# Mutating an antibody Fv against a bacterial carrier domain-containing protein

The target is a bacterial carrier domain-containing protein.

Target sequence: MTEDQIYAAIVEIISQTLDDKGLDVPEITPATEVLGDELGIDSLDLATLVSELEKKIGFDPFAKGFIEFKTVGELTKLYVR

Starting Fv, numbered sequentially along each chain: VH: EVQLVESGGGLVQPGGSLRLSCAASGFTFSSYVMSWVRQAPGKGLEWVSVILPEGIIGYADSVKGRFTISRHNSKNTLYLQMNSLRAEDTAVYYCARGHSREDVWGQGTTVTVSS VL: DIVMTQSPSFLSASVGDRVTITCRASQGDQADLAWYQQKPGKAPKLLIYAASKLGSGVPSRFSGSGSGTEFTLTISSLQPEDFATYYCQQTDFRLNATFGQGTKLEIK

Backbone model:
Amino acid sequence: MTEDQIYAAIVEIISQTLDDKGLDVPEITPATEVLGDELGIDSLDLATLVSELEKKIGFDPFAKGFIEFKTVGELTKLYVR
Amino acid sequence: EVQLVESGGGLVQPGGSLRLSCAASGFTFSSYVMSWVRQAPGKGLEWVSVILPEGIIGYADSVKGRFTISRHNSKNTLYLQMNSLRAEDTAVYYCARGHSREDVWGQGTTVTVSS
Amino acid sequence: DIVMTQSPSFLSASVGDRVTITCRASQGDQADLAWYQQKPGKAPKLLIYAASKLGSGVPSRFSGSGSGTEFTLTISSLQPEDFATYYCQQTDFRLNATFGQGTKLEIK
């Protein structure tokens, strides 16, 4: 998958998570913080996101340990091969 | 009114099994993260297990392989199947909803593992 | 595995005092930090979520701060009903959750 396709998948999953919780979906950009105040998702929602990305993309960038990220853009780049 | 009511606790021998239930009411059960948390007599809180709405599950290392969390969304019920029980599993077991701006806890059910 | 270490383990203070409890994580980032209050014989109650956000119905004298590996719960003016044990909890996206060992707060 291309970087743009990975980014779009992340945005789609976050948007669906917010919809399922009955929350408004804000504008999401590469600078948006994944666990920041704007989104209102928690670390367990992030666990779901990472699980869904592994199924869709076919690999887990966190398999070898901790990798720091904060933003949607930073998360996207972890999946780029 | 949001309520969680645990049941199924009791006295059991080491190596035995128990199934805890948590009856939920007053909210859309299927949409929430649910957890089990325990507290041994005179000790601090210990997280046991979590189940996400999507069915993804986590366990504390101390119970992994012995305990199974599950949920039955149409019955609004959370379960904890506890197998191969040990003395250190003796605790009050709480059912809890969520990790956001508002939490709900049951009153707990007591499990005693003793010969 | 993330270890949560609270300090102090025990605290004695007077009504009206400002009280600070700290929680240190062995590893940070991509995790939530919450603070809970527990009174004897009762289930815990959420005070602070997302490190600094006040839980529903929680008095404004409670506040949380911190990020990364170091977090603080502050009670700005201690009240008699604040006599309790306080726990921090970290939850990460790898589905691990860990409570600190607790801080027992007693009123002088």

Every structure and binding outcome described here is a computational prediction, with nothing measured.

## Candidate 1: VL T91L + D92E + L95D

With VL T91L + D92E + L95D, predicted binding is much weaker. In the starting design, VL T91 touches target L44 and hydrogen-bonds through its backbone to target S43, VL D92 grazes both, and VL L95 rests on target A47. The mutant cannot be placed reliably. Crowding at 91 or a charge beside nonpolar A47 could be responsible, and the start remains the incumbent.

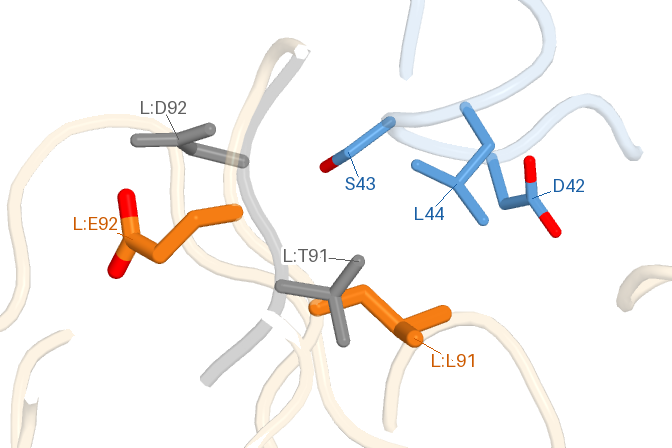
VL T91L + D92E near target D42, S43 and L44, with old side chains gray, new ones orange and target residues blue. Throughout, dashed lines are the polar contacts of just the one model drawn; the text follows the consensus of the predictions, so the two can differ.

## Candidate 2: VH V33D + VL K53H + VL F93R

VH V33D + VL K53H + VL F93R makes predicted binding far weaker. The incumbent sets VH V33 against target L44 and VL F93 against target L46, A47, V50 and F62, while VL K53 forms a salt bridge with target D37. The new contacts are uncertain, but charging hydrophobic positions and disturbing that bridge are both plausible costs.

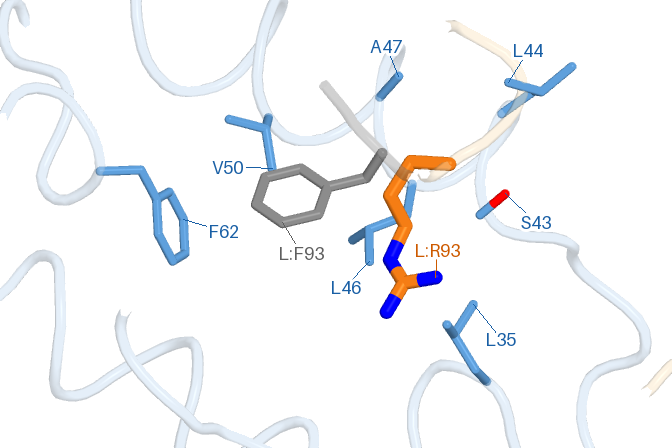
VL F93R, overlaid on the incumbent's pose, near target L46, A47, V50 and F62.

## Candidate 3: VL R94M

Predicted binding is about the same with VL R94M. The arginine only brushes target F62, whereas methionine lies against target G65 and F66. That added contact brings no clear benefit, so arginine stays.

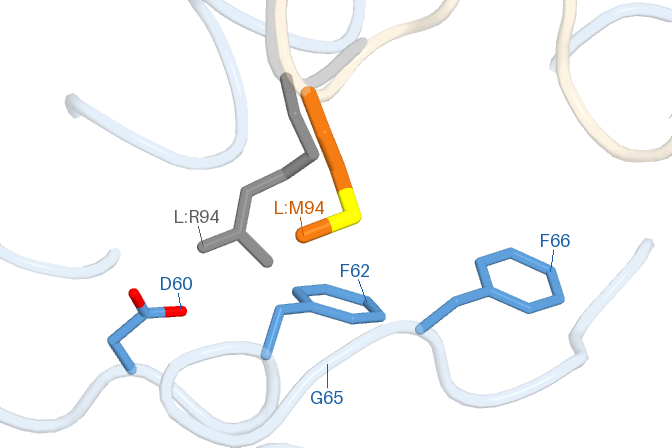
VL R94M with target D60, F62, G65 and F66.

## Candidate 4: VL Q30F

VL Q30F gives much weaker predicted binding. The glutamine sits against target F66 and F69, so another aromatic ring might seem a natural partner, yet no dependable complex emerges. The rigid ring may fit poorly where a slimmer, flexible side chain with a polar tip is accommodated.

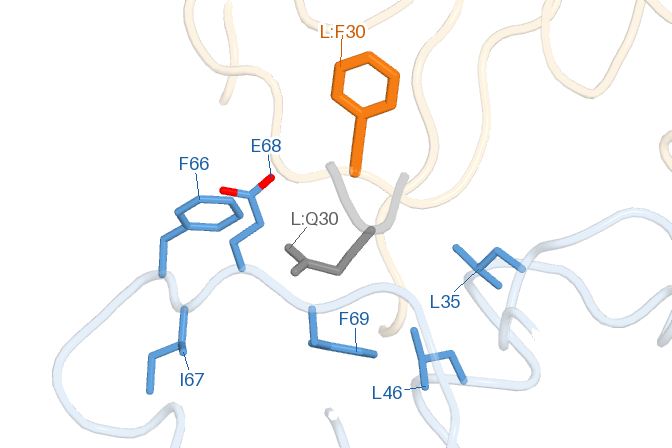
VL Q30F, overlaid on the incumbent's pose, near target L35, L46, F66 and F69.

## Candidate 5: VL Q30G

For VL Q30G, predicted binding is weaker. Glycine removes the side chain that meets target F66 and F69 and may loosen CDR-L1, though the mutant's placement is uncertain. With both a larger and a smaller residue losing, glutamine's particular shape or polarity seems to matter.

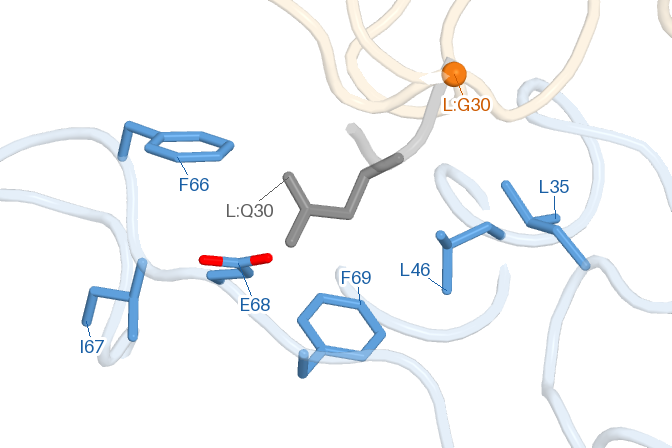
VL Q30G, superimposed on the incumbent's pose, near target L35, L46, F66 and F69.

## Candidate 6: VH V33L

Predicted binding becomes much weaker with VH V33L. Valine in CDR-H1 contacts target L44, and the leucine version has no trustworthy bound arrangement. Both residues are hydrophobic, so the likely issue is shape: leucine reaches farther and lacks valine's branch next to the backbone.

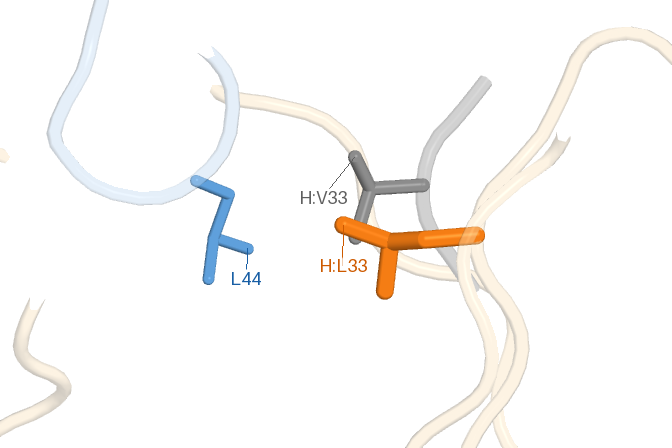
VH V33L beside target L44.

## Candidate 7: VH L52M

VH L52M leaves predicted binding weaker, and the starting design is still the incumbent. This CDR-H2 leucine only skims target L44 and T48, and the methionine's contacts cannot be assigned with confidence. Such light contact does not explain the loss.

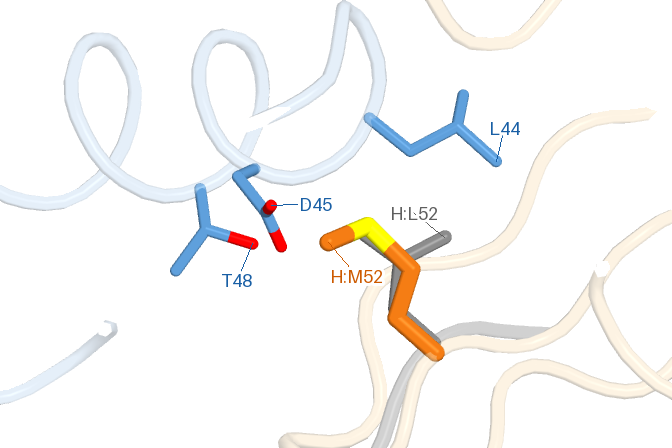
VH L52M, overlaid on the incumbent's pose, near target L44, D45 and T48.

## Candidate 8: VH I56L

With VH I56L, predicted binding is much stronger, and this candidate becomes the incumbent. Isoleucine makes only glancing contact with target A47, T48 and S51, while leucine settles against S51. Across the interface, VL Q30 gains contact with target L46 and gives up its packing against target F66. The two isomers are equal in size, so moving the branch outward probably lets CDR-H2 sit better against the target helix.

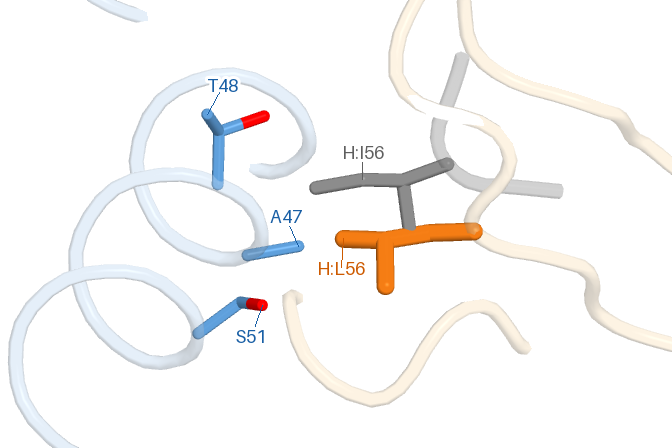
VH I56L with target A47, T48 and S51.

## Candidate 9: VL D29R

VL D29R produces stronger predicted binding and is carried forward with VH I56L. The incumbent's aspartate hardly reaches target F66, but arginine lies against it, as suits a long cationic side chain next to an aromatic ring. VL R94 also gains a salt bridge to target D60, so some of the benefit may be indirect.

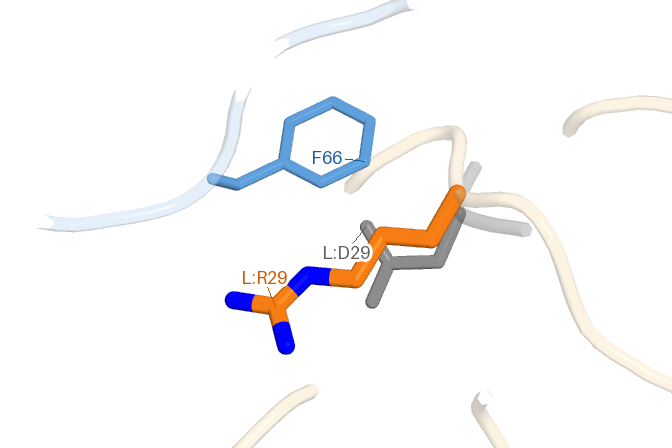
VL D29R beside target F66.

## Candidate 10: VH V33M + VH E54Q + VL Q30I

Predicted binding is far weaker for VH V33M + VH E54Q + VL Q30I. In the incumbent, VH V33 meets target L44 and VH E54 hydrogen-bonds to target T48. VL Q30 now touches target L35 and F69 and hydrogen-bonds to the F69 backbone, which an isoleucine side chain cannot do. No reliable complex is available, but the earlier single mutations make VH 33 and VL 30 the likelier culprits.

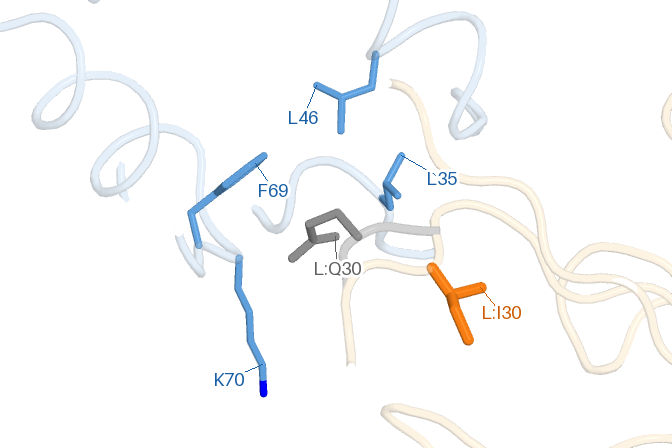
VL Q30I, superimposed on the incumbent's pose, near target L35, L46, F69 and K70.

## Candidate 11: VH E54S + VL G28M + VL D92N

VH E54S + VL G28M + VL D92N yields stronger predicted binding, and all three mutations join the incumbent. VH S54 loses the glutamate's hydrogen bond to target T48 and now just grazes it. VL M28 brushes target F66 and E68, where glycine brushed only F66, and VL N92 keeps the faint contact with target S43 and L44.

These contacts do not explain the gain. Removing two negative charges may help against a site that includes target D37, D42, D60 and E68, but no single mutation can take the credit.

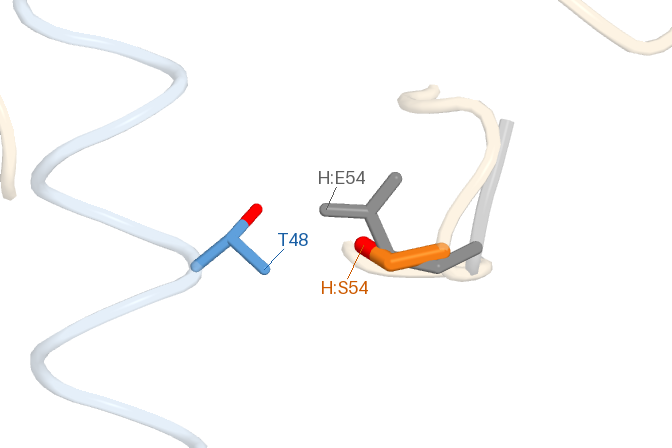
VH E54S beside target T48.

## Candidate 12: VL D32E

VL D32E leaves predicted binding essentially unchanged. Both acids contact target D42 and S43 and hydrogen-bond to the S43 side chain and backbone. Glutamate avoids the aspartate's close approach to the negative charge of D42, but without evident gain, so VL D32 stays.

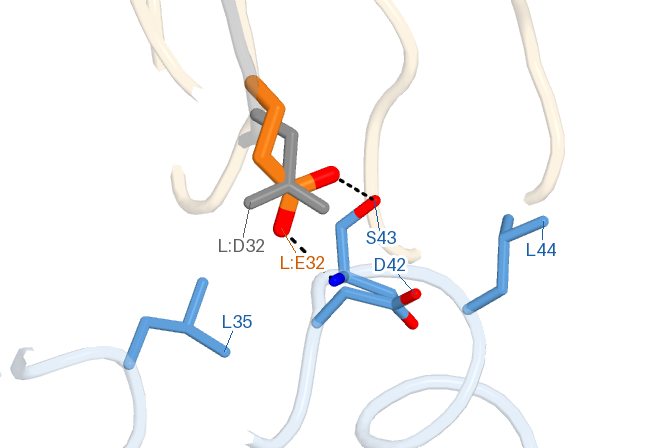
VL D32E with target L35, D42, S43 and L44.

## Candidate 13: VL M28L

Predicted binding holds about level with VL M28L. Either side chain only skims target F66 and E68, which suggests a peripheral position with little preference between them. The incumbent keeps methionine.

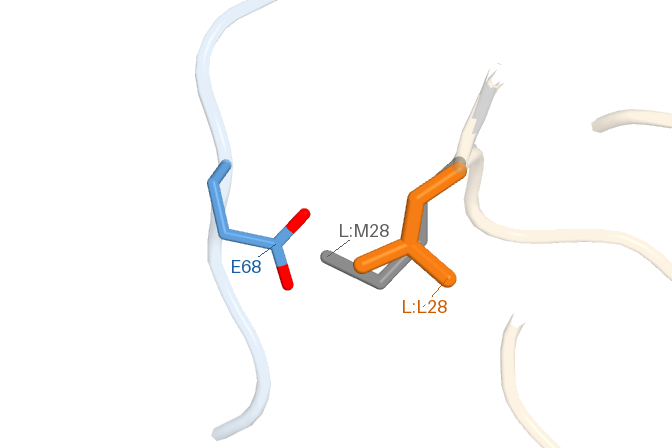
VL M28L beside target E68.

## Candidate 14: VL R29P + Q30F + D32E

The combination VL R29P + Q30F + D32E has weaker predicted binding and is dropped. VL P29 still meets target F66. VL F30 keeps contact with target L35, L46 and F69 and adds F66 and E68, but loses the hydrogen bond to the F69 backbone. VL E32 now loses its hydrogen bonds to target S43 while staying near the like charge of target D42. The lost bonds may outweigh both the wider packing and a new hydrogen bond from VH H99 to target D42.

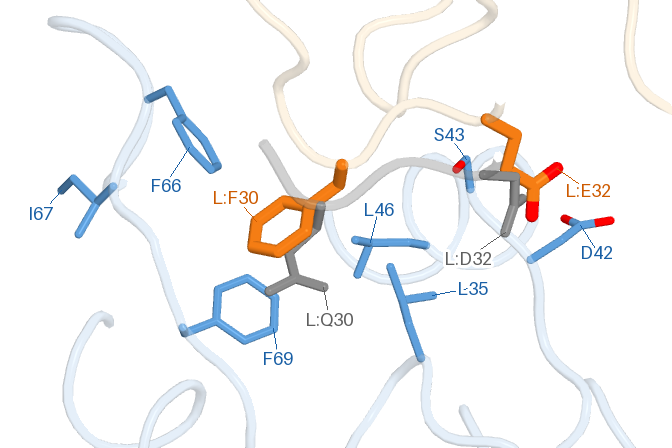
VL Q30F + D32E with target L35, D42, S43, L46, F66 and F69.

## Candidate 15: VH L52V + VL N92L + VL R94H

Much weaker predicted binding follows from VH L52V + VL N92L + VL R94H. By now VH L52 rests against target L44 and VL R94 pairs with target D60, while VL N92 lightly touches target S43 and L44. The mutant's geometry is uncertain, but valine may fall short of L44, and a shorter, mostly neutral histidine is unlikely to keep the salt bridge.

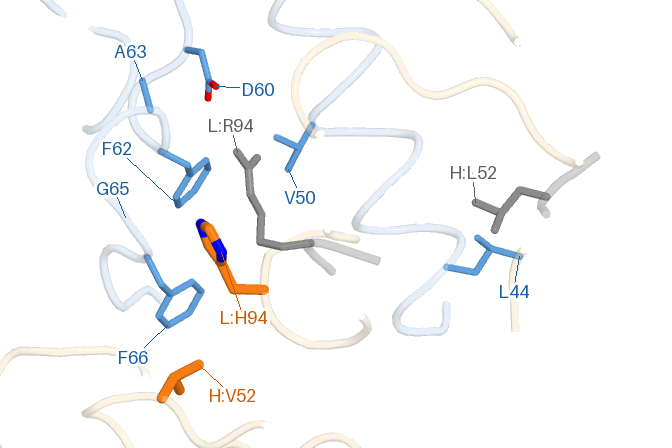
VH L52V + VL R94H with target L44, D60, F62 and F66.

## Candidate 16: VL R29Y + A31P + D32S

With VL R29Y + A31P + D32S, predicted binding is far weaker. VL Y29 retains contact with target F66. VL S32 keeps the hydrogen bonds to target S43 and removes the repulsion with target D42, but no longer fits closely against either. VL P31 grazes S43 without alanine's light touch on target L35, and VL Q30 loses L35 too. Lost packing, perhaps with proline reshaping the loop, is a plausible cause.

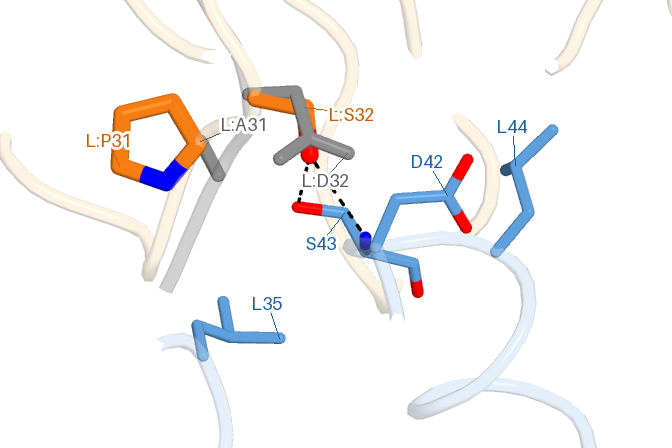
VL A31P + D32S with target L35, D42, S43 and L44.

## Candidate 17: VL R29K

VL R29K makes no appreciable difference to predicted binding. Lysine lies against target F66 as arginine does, and VH H99 gains a hydrogen bond to target D42. Either long, positive side chain appears to serve, and the incumbent stands.

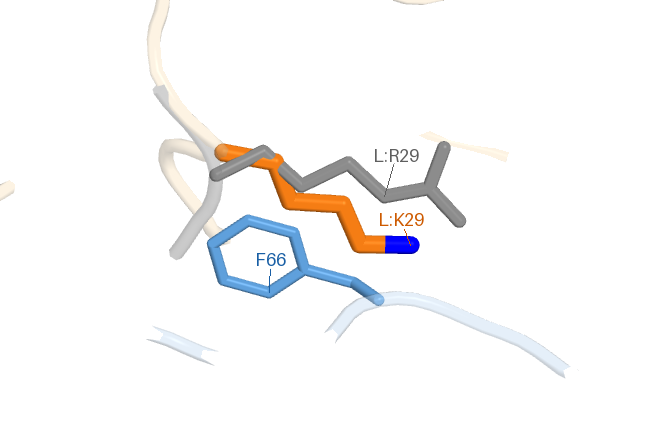
VL R29K beside target F66.

## The final design

The best design is candidate 11, which carries VH E54S + I56L and VL G28M + D29R + D92N. Its predicted binding is much stronger than the start's, and its interface is modelled with confidence.

Final sequence: VH: EVQLVESGGGLVQPGGSLRLSCAASGFTFSSYVMSWVRQAPGKGLEWVSVILPSGLIGYADSVKGRFTISRHNSKNTLYLQMNSLRAEDTAVYYCARGHSREDVWGQGTTVTVSS VL: DIVMTQSPSFLSASVGDRVTITCRASQMRQADLAWYQQKPGKAPKLLIYAASKLGSGVPSRFSGSGSGTEFTLTISSLQPEDFATYYCQQTNFRLNATFGQGTKLEIK

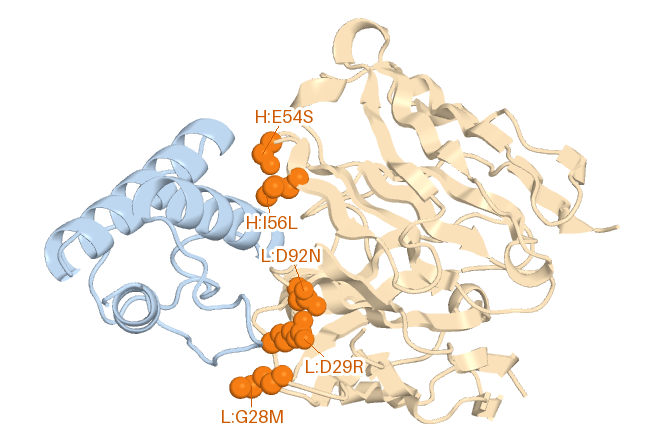
The whole final complex, with the target pale blue, the binder pale orange and side chains that differ from the start as orange spheres.

## What this target wants from a binder

The predictions favor well-fitted hydrophobic side chains along the target helix: VH V33 and L52 on target L44, VH L56 on target S51, VL L95 on target A47, and VL F93 across target L46, A47, V50, F62 and F66. Shape appears to matter greatly, since leucine is far better than isoleucine at VH 56 and far worse than valine at VH 33.

Around that patch, the favored design keeps its polar anchors. VL Q30 hydrogen-bonds to the target F69 backbone, while the VL T91 backbone and either acid at VL 32 hold target S43. VL K53 and R94 pair with target D37 and D60, although methionine matches R94 before that bridge forms. Arginine or lysine suits VL 29 beside target F66, and fewer acids at the rim may help.

The predictions argue against phenylalanine or glycine at VL 30, a longer side chain at VH 33 and methionine at VH 52. Less certainly, because those mutations come in groups, they also discourage charges on the hydrophobic patch and prolines in CDR-L1. Extra contacts alone are a poor guide to stronger predicted binding.